# A nanobody against a DUF2200 domain-containing protein

A proline in a surface loop sits at the centre of this site on a DUF2200 domain-containing protein from Cyclobacterium qasimii. All structures and outcomes here are model-based predictions, and none has been tested experimentally.

Target sequence: MHQVIEWLTGYDEKQQQALIASKATFETFFQQATLNPNVHLIKGLICGYRVEEITNQLTQQVRWLNKLVDELAKGKKMEKIMRVN

Starting nanobody: QVQLVESGGGLVQAGGSLRLSCAASGFTSTNYDAAWYRQAPGKEREWVAAIGPLGINPKYADSVKGRFTISRDNAKNTVYLQMNSLKPEDTAVYYCYVISGNFYWGQGTQVTVSA

Modelled complex:
């Protein structure tokens, strides 16, 4: 779990724990992050919609997180979840 | 409307330095993530460095850590890549890249590092 969040956002485990404890909004959470630039490689369905078709910035960021967490829950290997270019 | 314009590329000897600039225009705020990619002849475009909207904890590809520094000046809406200790392997077209709901790419600037 924390490795997927770190890949997406650049937060290490301590930073993730601090943001959870402070109850940061998703907006604050992503403003302070450094997104992995390869997020444009995240494609596929989550909740019936294609992630690559989302254009609202905050919605897109949350759906990237949901997509990667879902892949982890479904047993996808970490090296496949962490898109490389 | 949205426009990314890179500058600062050129020819430099190994061990030298260059500073790339990316002037971003047409965005409604500075709430965007930015990065630099590079593409060497015959190779796929690869990520080099990334920086978030607030500039906290920038990230780097392993091949450039300790040599390159990404930064941003939100008052000027400009992203920078300071490249030090350049090697011939750093020769590539460098692209500015922005994530702001959509994905935006600059036209690229050539960096050539001679032995």
């Amino acid at each position: 779990m924390h490795q997927v969040i770190e890949w997406l956002t650049g937060y290490d485990e301590k930073q993730q724990q601090a943001l959870i404890a402070s109850k940061a909004t998703f907006e604050t959470f992503f403003q302070q992050a450094t997104l992995n630039p390869n997020v444009h490689l995240i494609k596929g369905l989550i909740c019936g919609y294609r992630v690559e078709e989302i254009t609202n910035q905050l919605t897109q960021q949350v759906r990237w997180l949901n997509k990667l967490v879902d892949e982890l829950a479904k047993g996808k290997k970490m090296e496949k979840i962490m898109r490389v270019n | 409307q949205v426009q990314l314009v890179e500058s600062g590329g050129g020819l430099v000897q190994a061990g030298g330095s260059l500073r790339l600039s990316c002037a971003a225009s047409g965005f409604t705020s500075t709430n965007y993530d930015a990065a630099w990619y590079r593409q060497a002849p015959g190779k796929e475009r690869e990520w080099v460095a990334a920086i978030g909207p607030l500039g906290i904890n920038p990230k780097y590809a392993d091949s450039v850590k300790g040599r390159f520094t990404i930064s941003r000046d939100n008052a000027k809406n400009t992203v920078y890549l300071q490249m030090n200790s350049l090697k011939p392997e750093d020769t590539a077209v460098y692209y500015c890249y922005v994530i702001s709901g959509n994905f935006y790419w600059g036209q690229g600037t050539q960096v050539t590092v001679s032995a």

Residues are numbered sequentially along each chain, not by an antibody scheme. The proline is the target's Pro37, ringed by the binder's Ala35, Tyr37, Trp47, Ala50 and Tyr97. The binder's CDR2 lies along the target's Gln31 to Thr34, and CDR3 faces helices bearing His40 and Trp64. Each step makes one edit to the running best, initially the starting nanobody.

## CDR3 and CDR2 at the central loop

What does Ile99Gly do in CDR3? It is predicted to weaken binding. The isoleucine rests against the target's Leu35 and Trp64, whereas glycine only grazes Gln57, and the binder's Asp33 also loses its hydrogen bond to the target's Leu35 backbone. Uncovering a hydrophobic patch is the likely cost.

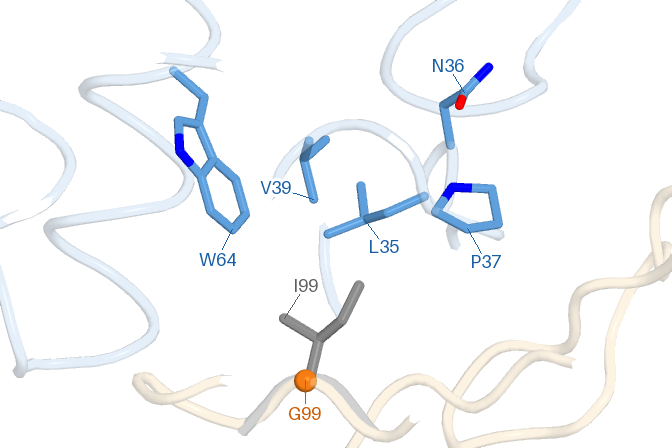
Ile99Gly near the target's Leu35 and Trp64, with the old side chain in gray, the new in orange and target residues in blue, as in all close-ups. The close-ups each come from a single predicted structure, whose polar contacts are dashed; the description keeps to bonds found in a majority of the models.

How does Pro58Gln fare in CDR2? The variant is a better predicted binder and becomes the running best. Both residues merely brush the target's Thr34. Next door, the binder's Lys59 gains a hydrogen bond to the target's Trp7 backbone, while Asn57 loses one to the target's Gly10. Removing the rigid proline may let this stretch settle differently.

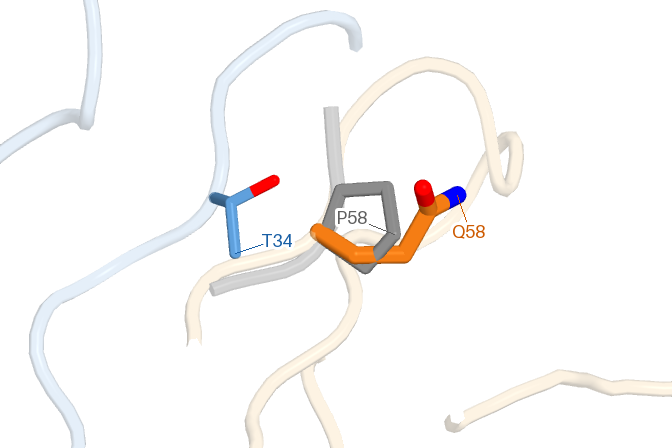
Pro58Gln beside the target's Thr34.

What follows from Gly52Gln, also in CDR2? The variant is far less likely to bind, by the model. Glycine lies lightly against the target's Ala33 and Thr34, but with glutamine the nanobody cannot be placed reliably. There may be no room for a side chain.

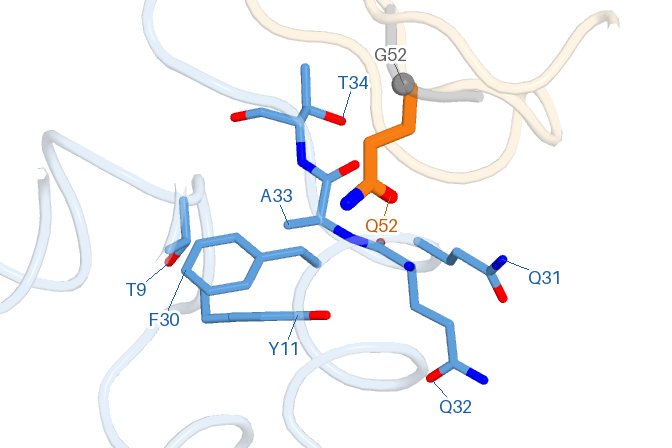
Gly52Gln laid onto the earlier design's pose, near the target's Gln32, Ala33 and Thr34.

## CDR1 and CDR2 along the target's backbone

What is the effect of Asp33Asn in CDR1? It is predicted to strengthen binding and is carried forward. Both residues lie against the target's Leu35 and hydrogen-bond to its backbone. Elsewhere, the binder's Ser100 gains a bond to the target's Gln57, and Ile99 slips off the target's Leu35. A neutral amide is probably easier than a charge to bury beside a leucine.

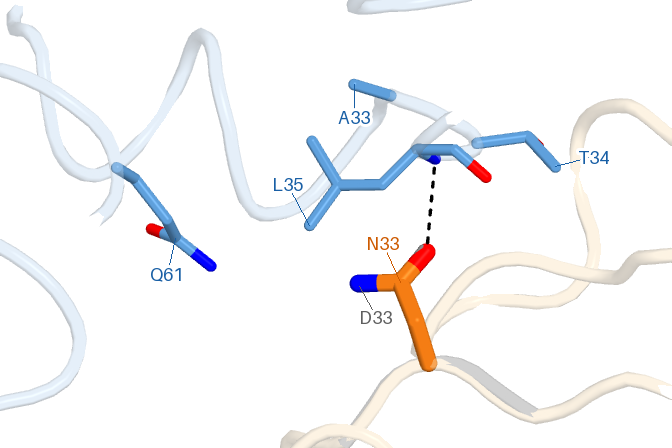
Asp33Asn next to the target's Thr34 and Leu35.

How does Lys59Arg compare in CDR2? It is predicted to bind more tightly and becomes the running best, now holding Asp33Asn+Pro58Gln+Lys59Arg. Lysine touches the target's Gly10 and Thr34 and hydrogen-bonds to the Trp7 backbone. Arginine keeps all this, adds bonds to the Glu6 and Thr34 backbones, and reaches Asn36, although the binder's Ser100 loses its new bond. The broad guanidinium group seems well suited to bridging backbone carbonyls.

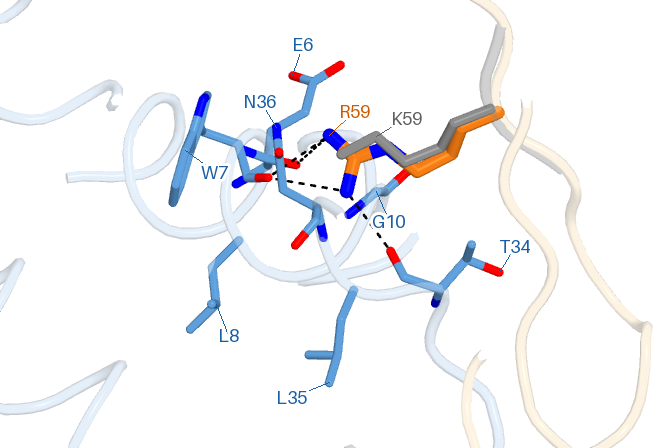
Lys59Arg among the target's Glu6, Trp7, Gly10, Thr34 and Asn36.

## Around Gln60 and Pro37 of the target

What does Gly101Leu bring to CDR3? The predicted effect is strongly negative. The backbone hydrogen bond to the target's Gln60 survives, and leucine adds contact with Thr55, so the contacts do not explain the result. The turn may need a backbone shape that glycine adopts more easily.

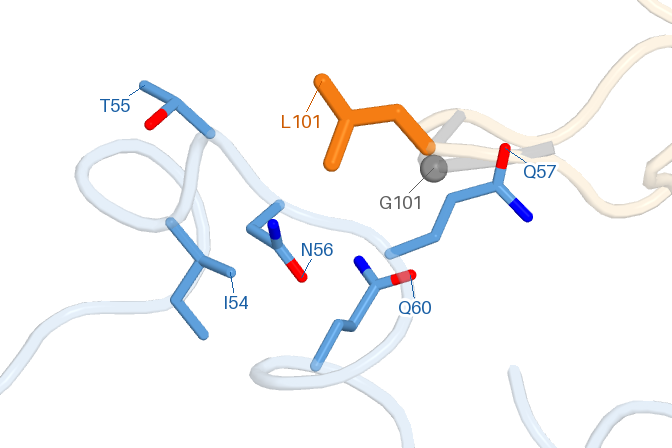
Gly101Leu near the target's Thr55, Gln57 and Gln60.

What happens with Ala50Phe in CDR2? The variant is a much poorer predicted binder. Alanine's methyl group sits against the target's Pro37, and with phenylalanine no dependable binding arrangement emerges. The ring probably fills space that the proline needs.

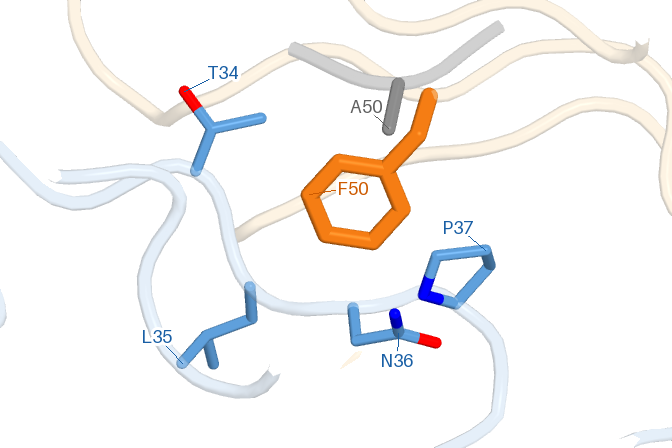
Ala50Phe by the target's Asn36 and Pro37.

And Tyr97Asn, at the base of CDR3? It is predicted to bind more weakly. Tyrosine lies against the target's Pro37 and His40, hydrogen-bonding to the backbone of the first and the side chain of the second. Asparagine makes no lasting contact and is presumably too short. New contacts from the binder's Tyr37, Ser100 and Phe103 do not make up the difference.

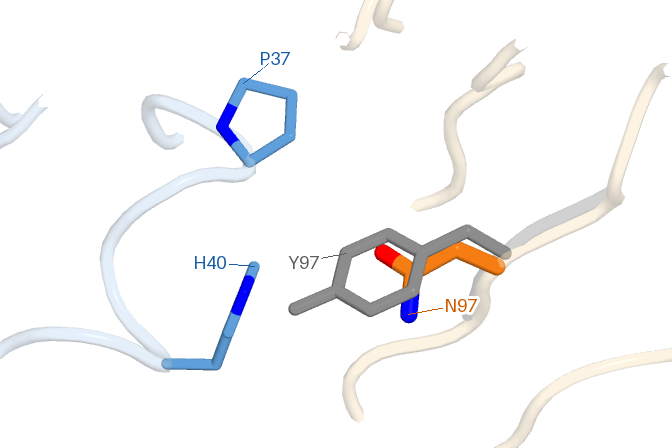
Tyr97Asn facing the target's Pro37 and His40.

## The target's stretch from Gln31 to His40

What does Leu54Tyr do at the tip of CDR2? Predicted binding is about the same, and the running best keeps leucine. Both side chains lie across the target's Gln31 and Gln32, and tyrosine adds a hydrogen bond to Gln31. A bond at this edge may gain little over bonding to water.

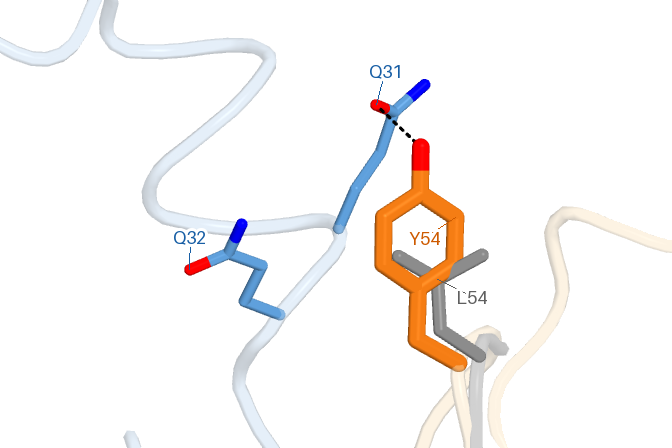
Leu54Tyr over the target's Gln31 and Gln32.

How does Gly52Arg fare? It is predicted to weaken binding greatly. In the running best, this glycine's backbone hydrogen-bonds to the target's Thr34. With arginine, as with glutamine, the model cannot settle on a complex, which again suggests crowding.

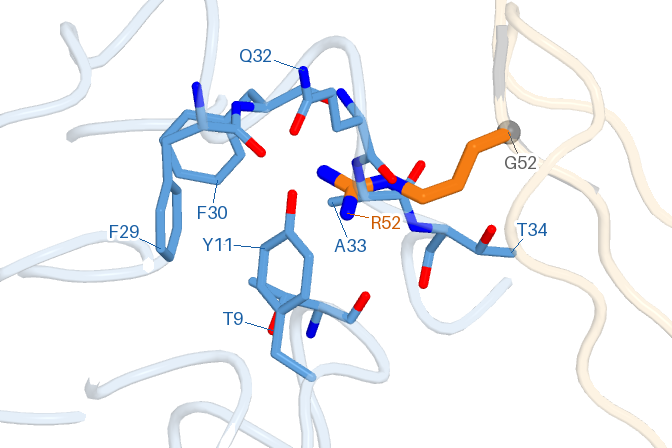
Gly52Arg laid onto the earlier design's pose, near the target's Phe30, Ala33 and Thr34.

What comes of Tyr97Gly? The variant is much less likely to bind, by the model. Tyrosine's contacts with the target's Pro37 and His40 vanish, and the binder's Tyr37 also loses its hydrogen bonds to the target's Asn38. Glycine may leave a larger hollow than asparagine does, unsettling the neighbouring ring.

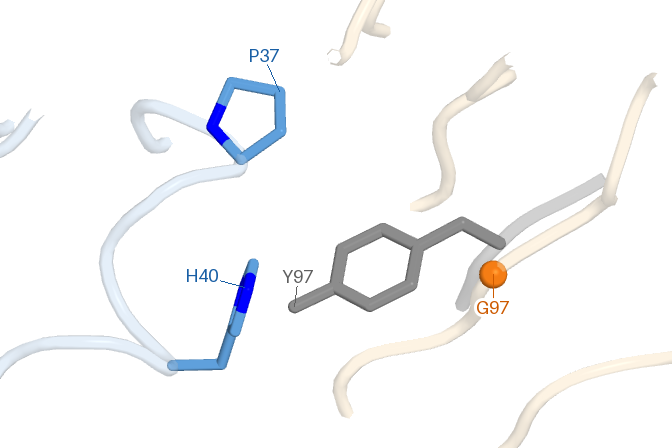
Tyr97Gly opposite the target's Pro37 and His40.

What about Gly52Asp? The predicted effect is negative and large. Aspartate does touch the target's Gln32 and Thr34, but the backbone hydrogen bond to Thr34 is gone. Neutral, positive and negative replacements all do badly here, which points to size or backbone shape more than charge.

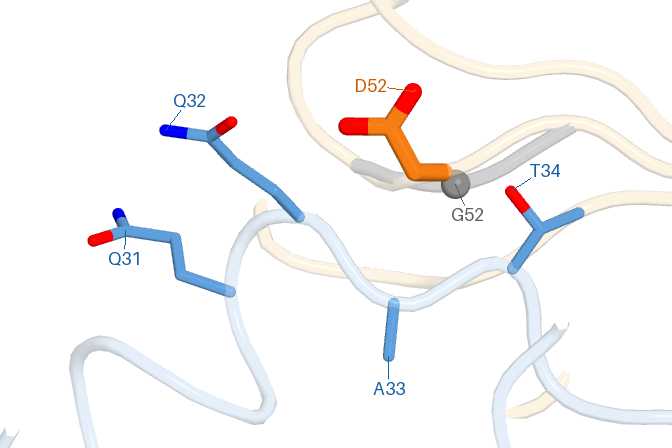
Gly52Asp against the target's Gln32 and Thr34.

## The end of CDR2, by the target's Gly10

What does Arg59Phe change? The variant is predicted to bind far more weakly. Phenylalanine still covers the target's Gly10 and Thr34, but it loses Asn36 and cannot hydrogen-bond to the Glu6, Trp7 and Thr34 backbones. With lysine also trailing arginine, this position appears to reward hydrogen-bond donors more than bulk.

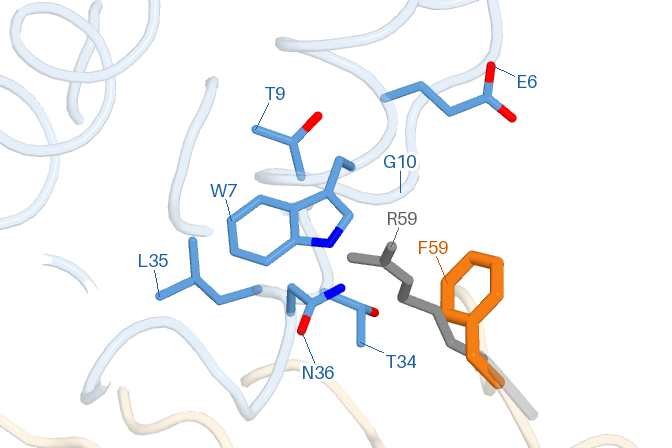
Arg59Phe near the target's Glu6, Trp7, Gly10 and Thr34.

Where does Asn57Leu leave the design? The predicted effect is roughly neutral, and asparagine stays. Leucine adds contact with the target's Gly10 and Thr34 and keeps the hydrogen bond to Thr34. That bond comes from the binder's backbone, which may be why the side chain matters little.

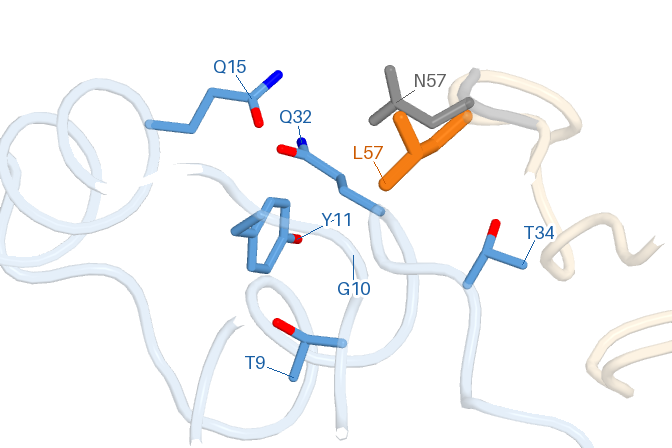
Asn57Leu beside the target's Gly10 and Thr34.

## The flanks of the interface

What is the result of Asn31Arg in CDR1? The variant is a far poorer predicted binder. Both residues hydrogen-bond through their backbone to the target's Gln57, and no other contact changes, so the contacts leave this drop unexplained.

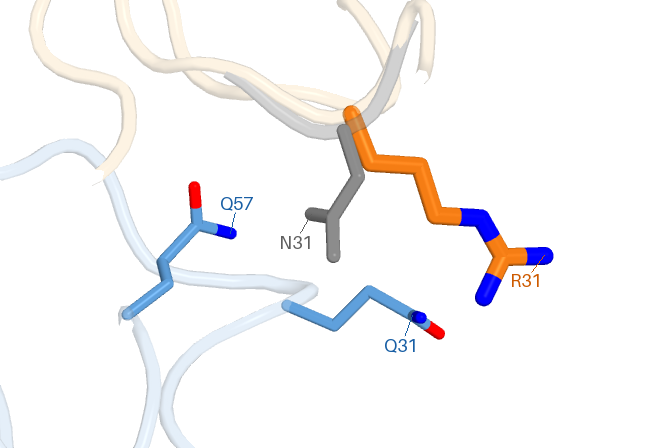
Asn31Arg near the target's Gln31 and Gln57.

What does Ile56Thr do in CDR2? Predicted binding is essentially unchanged, and isoleucine remains. It leans on the target's Gln32, while the smaller threonine has no persistent partner. That peripheral contact seems to contribute little.

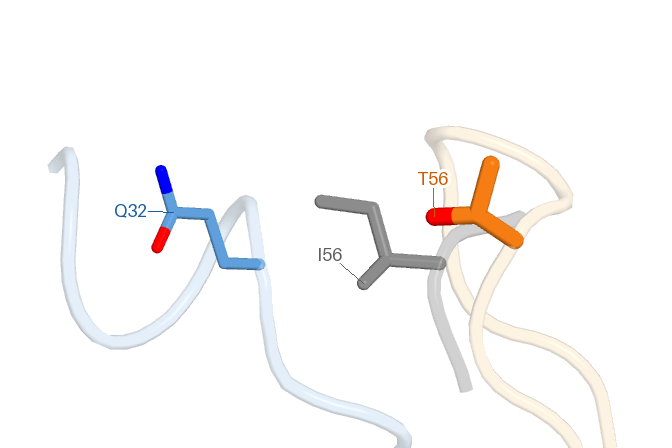
Ile56Thr next to the target's Gln32.

And Ile51Ser, in the same loop? It is an equally good predicted binder, or nearly so, and is not carried forward. Either residue only skims the target's Thr34, so there is probably little interface to gain or lose.

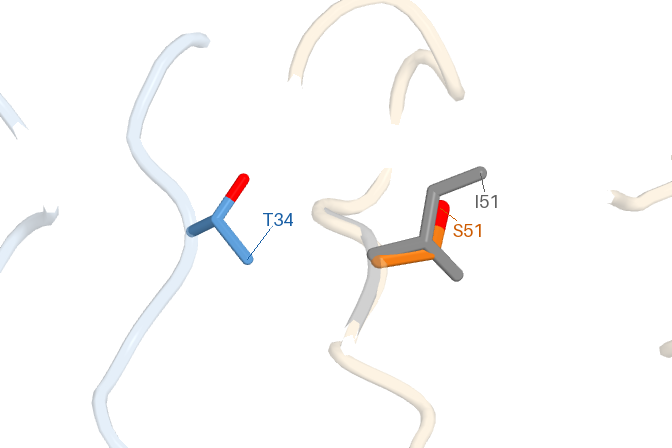
Ile51Ser near the target's Thr34.

How does Phe103Arg fare in CDR3? It is predicted to weaken binding sharply. Phenylalanine sits against the target's His40 and Trp64, and arginine keeps only His40. The binder's Ala35 and Tyr37 also lose contact with the target's Pro37. A flexible, charged chain probably fits this aromatic patch poorly, loosening the centre too.

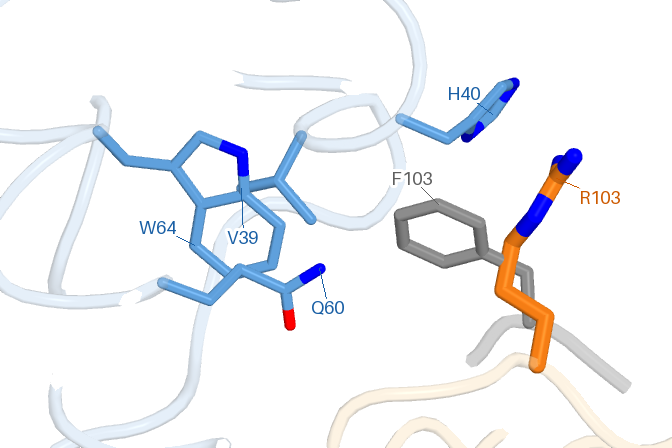
Phe103Arg by the target's His40 and Trp64.

What happens with Leu54Phe? Predicted binding stays about level, and leucine is retained. Phenylalanine covers the target's Gln31 and Gln32 just as leucine and tyrosine do, suggesting that this spot accepts various large side chains without preference.

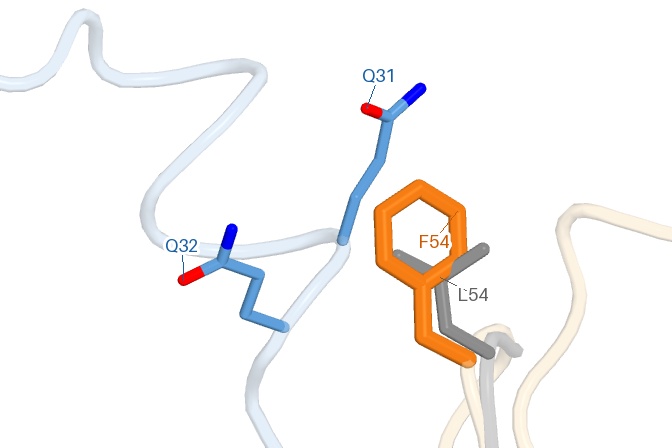
Leu54Phe across the target's Gln31 and Gln32.

## What this target wants

The best design overall carries Asp33Asn+Pro58Gln+Lys59Arg. It is predicted to bind far more tightly than the start, and its interface is modelled with confidence.

Final nanobody: QVQLVESGGGLVQAGGSLRLSCAASGFTSTNYNAAWYRQAPGKEREWVAAIGPLGINQRYADSVKGRFTISRDNAKNTVYLQMNSLKPEDTAVYYCYVISGNFYWGQGTQVTVSA

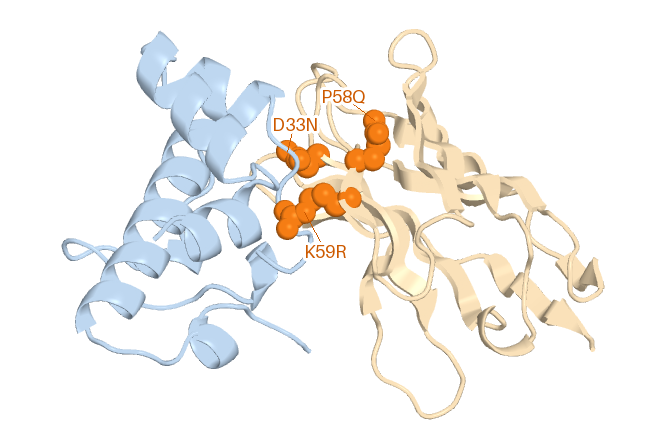
The whole final complex, with the target in pale blue, the binder in pale orange and the side chains that differ from the start as orange spheres.

The predictions favor a snug cradle for the target's Pro37, with a small Ala50 and an aromatic, hydrogen-bonding Tyr97 from the binder. The binder's framework Tyr37 and Trp47 line it too, though neither is varied here. Against the target's Trp64, the model prefers the hydrophobic Ile99 and Phe103.

The target's exposed backbone calls for hydrogen-bond donors: a neutral Asn33 for its Leu35, and Arg59 for its Glu6, Trp7 and Thr34. Glutamine is favored over proline at the binder's position 58, probably indirectly. Binder positions 51, 54, 56 and 57 tolerate the edits tried without a clear gain.

The predictions argue against replacing the binder's Gly52 or Gly101, enlarging Ala50, shrinking Tyr97 or Ile99, swapping Arg59 for phenylalanine, or putting arginine at position 31 or 103.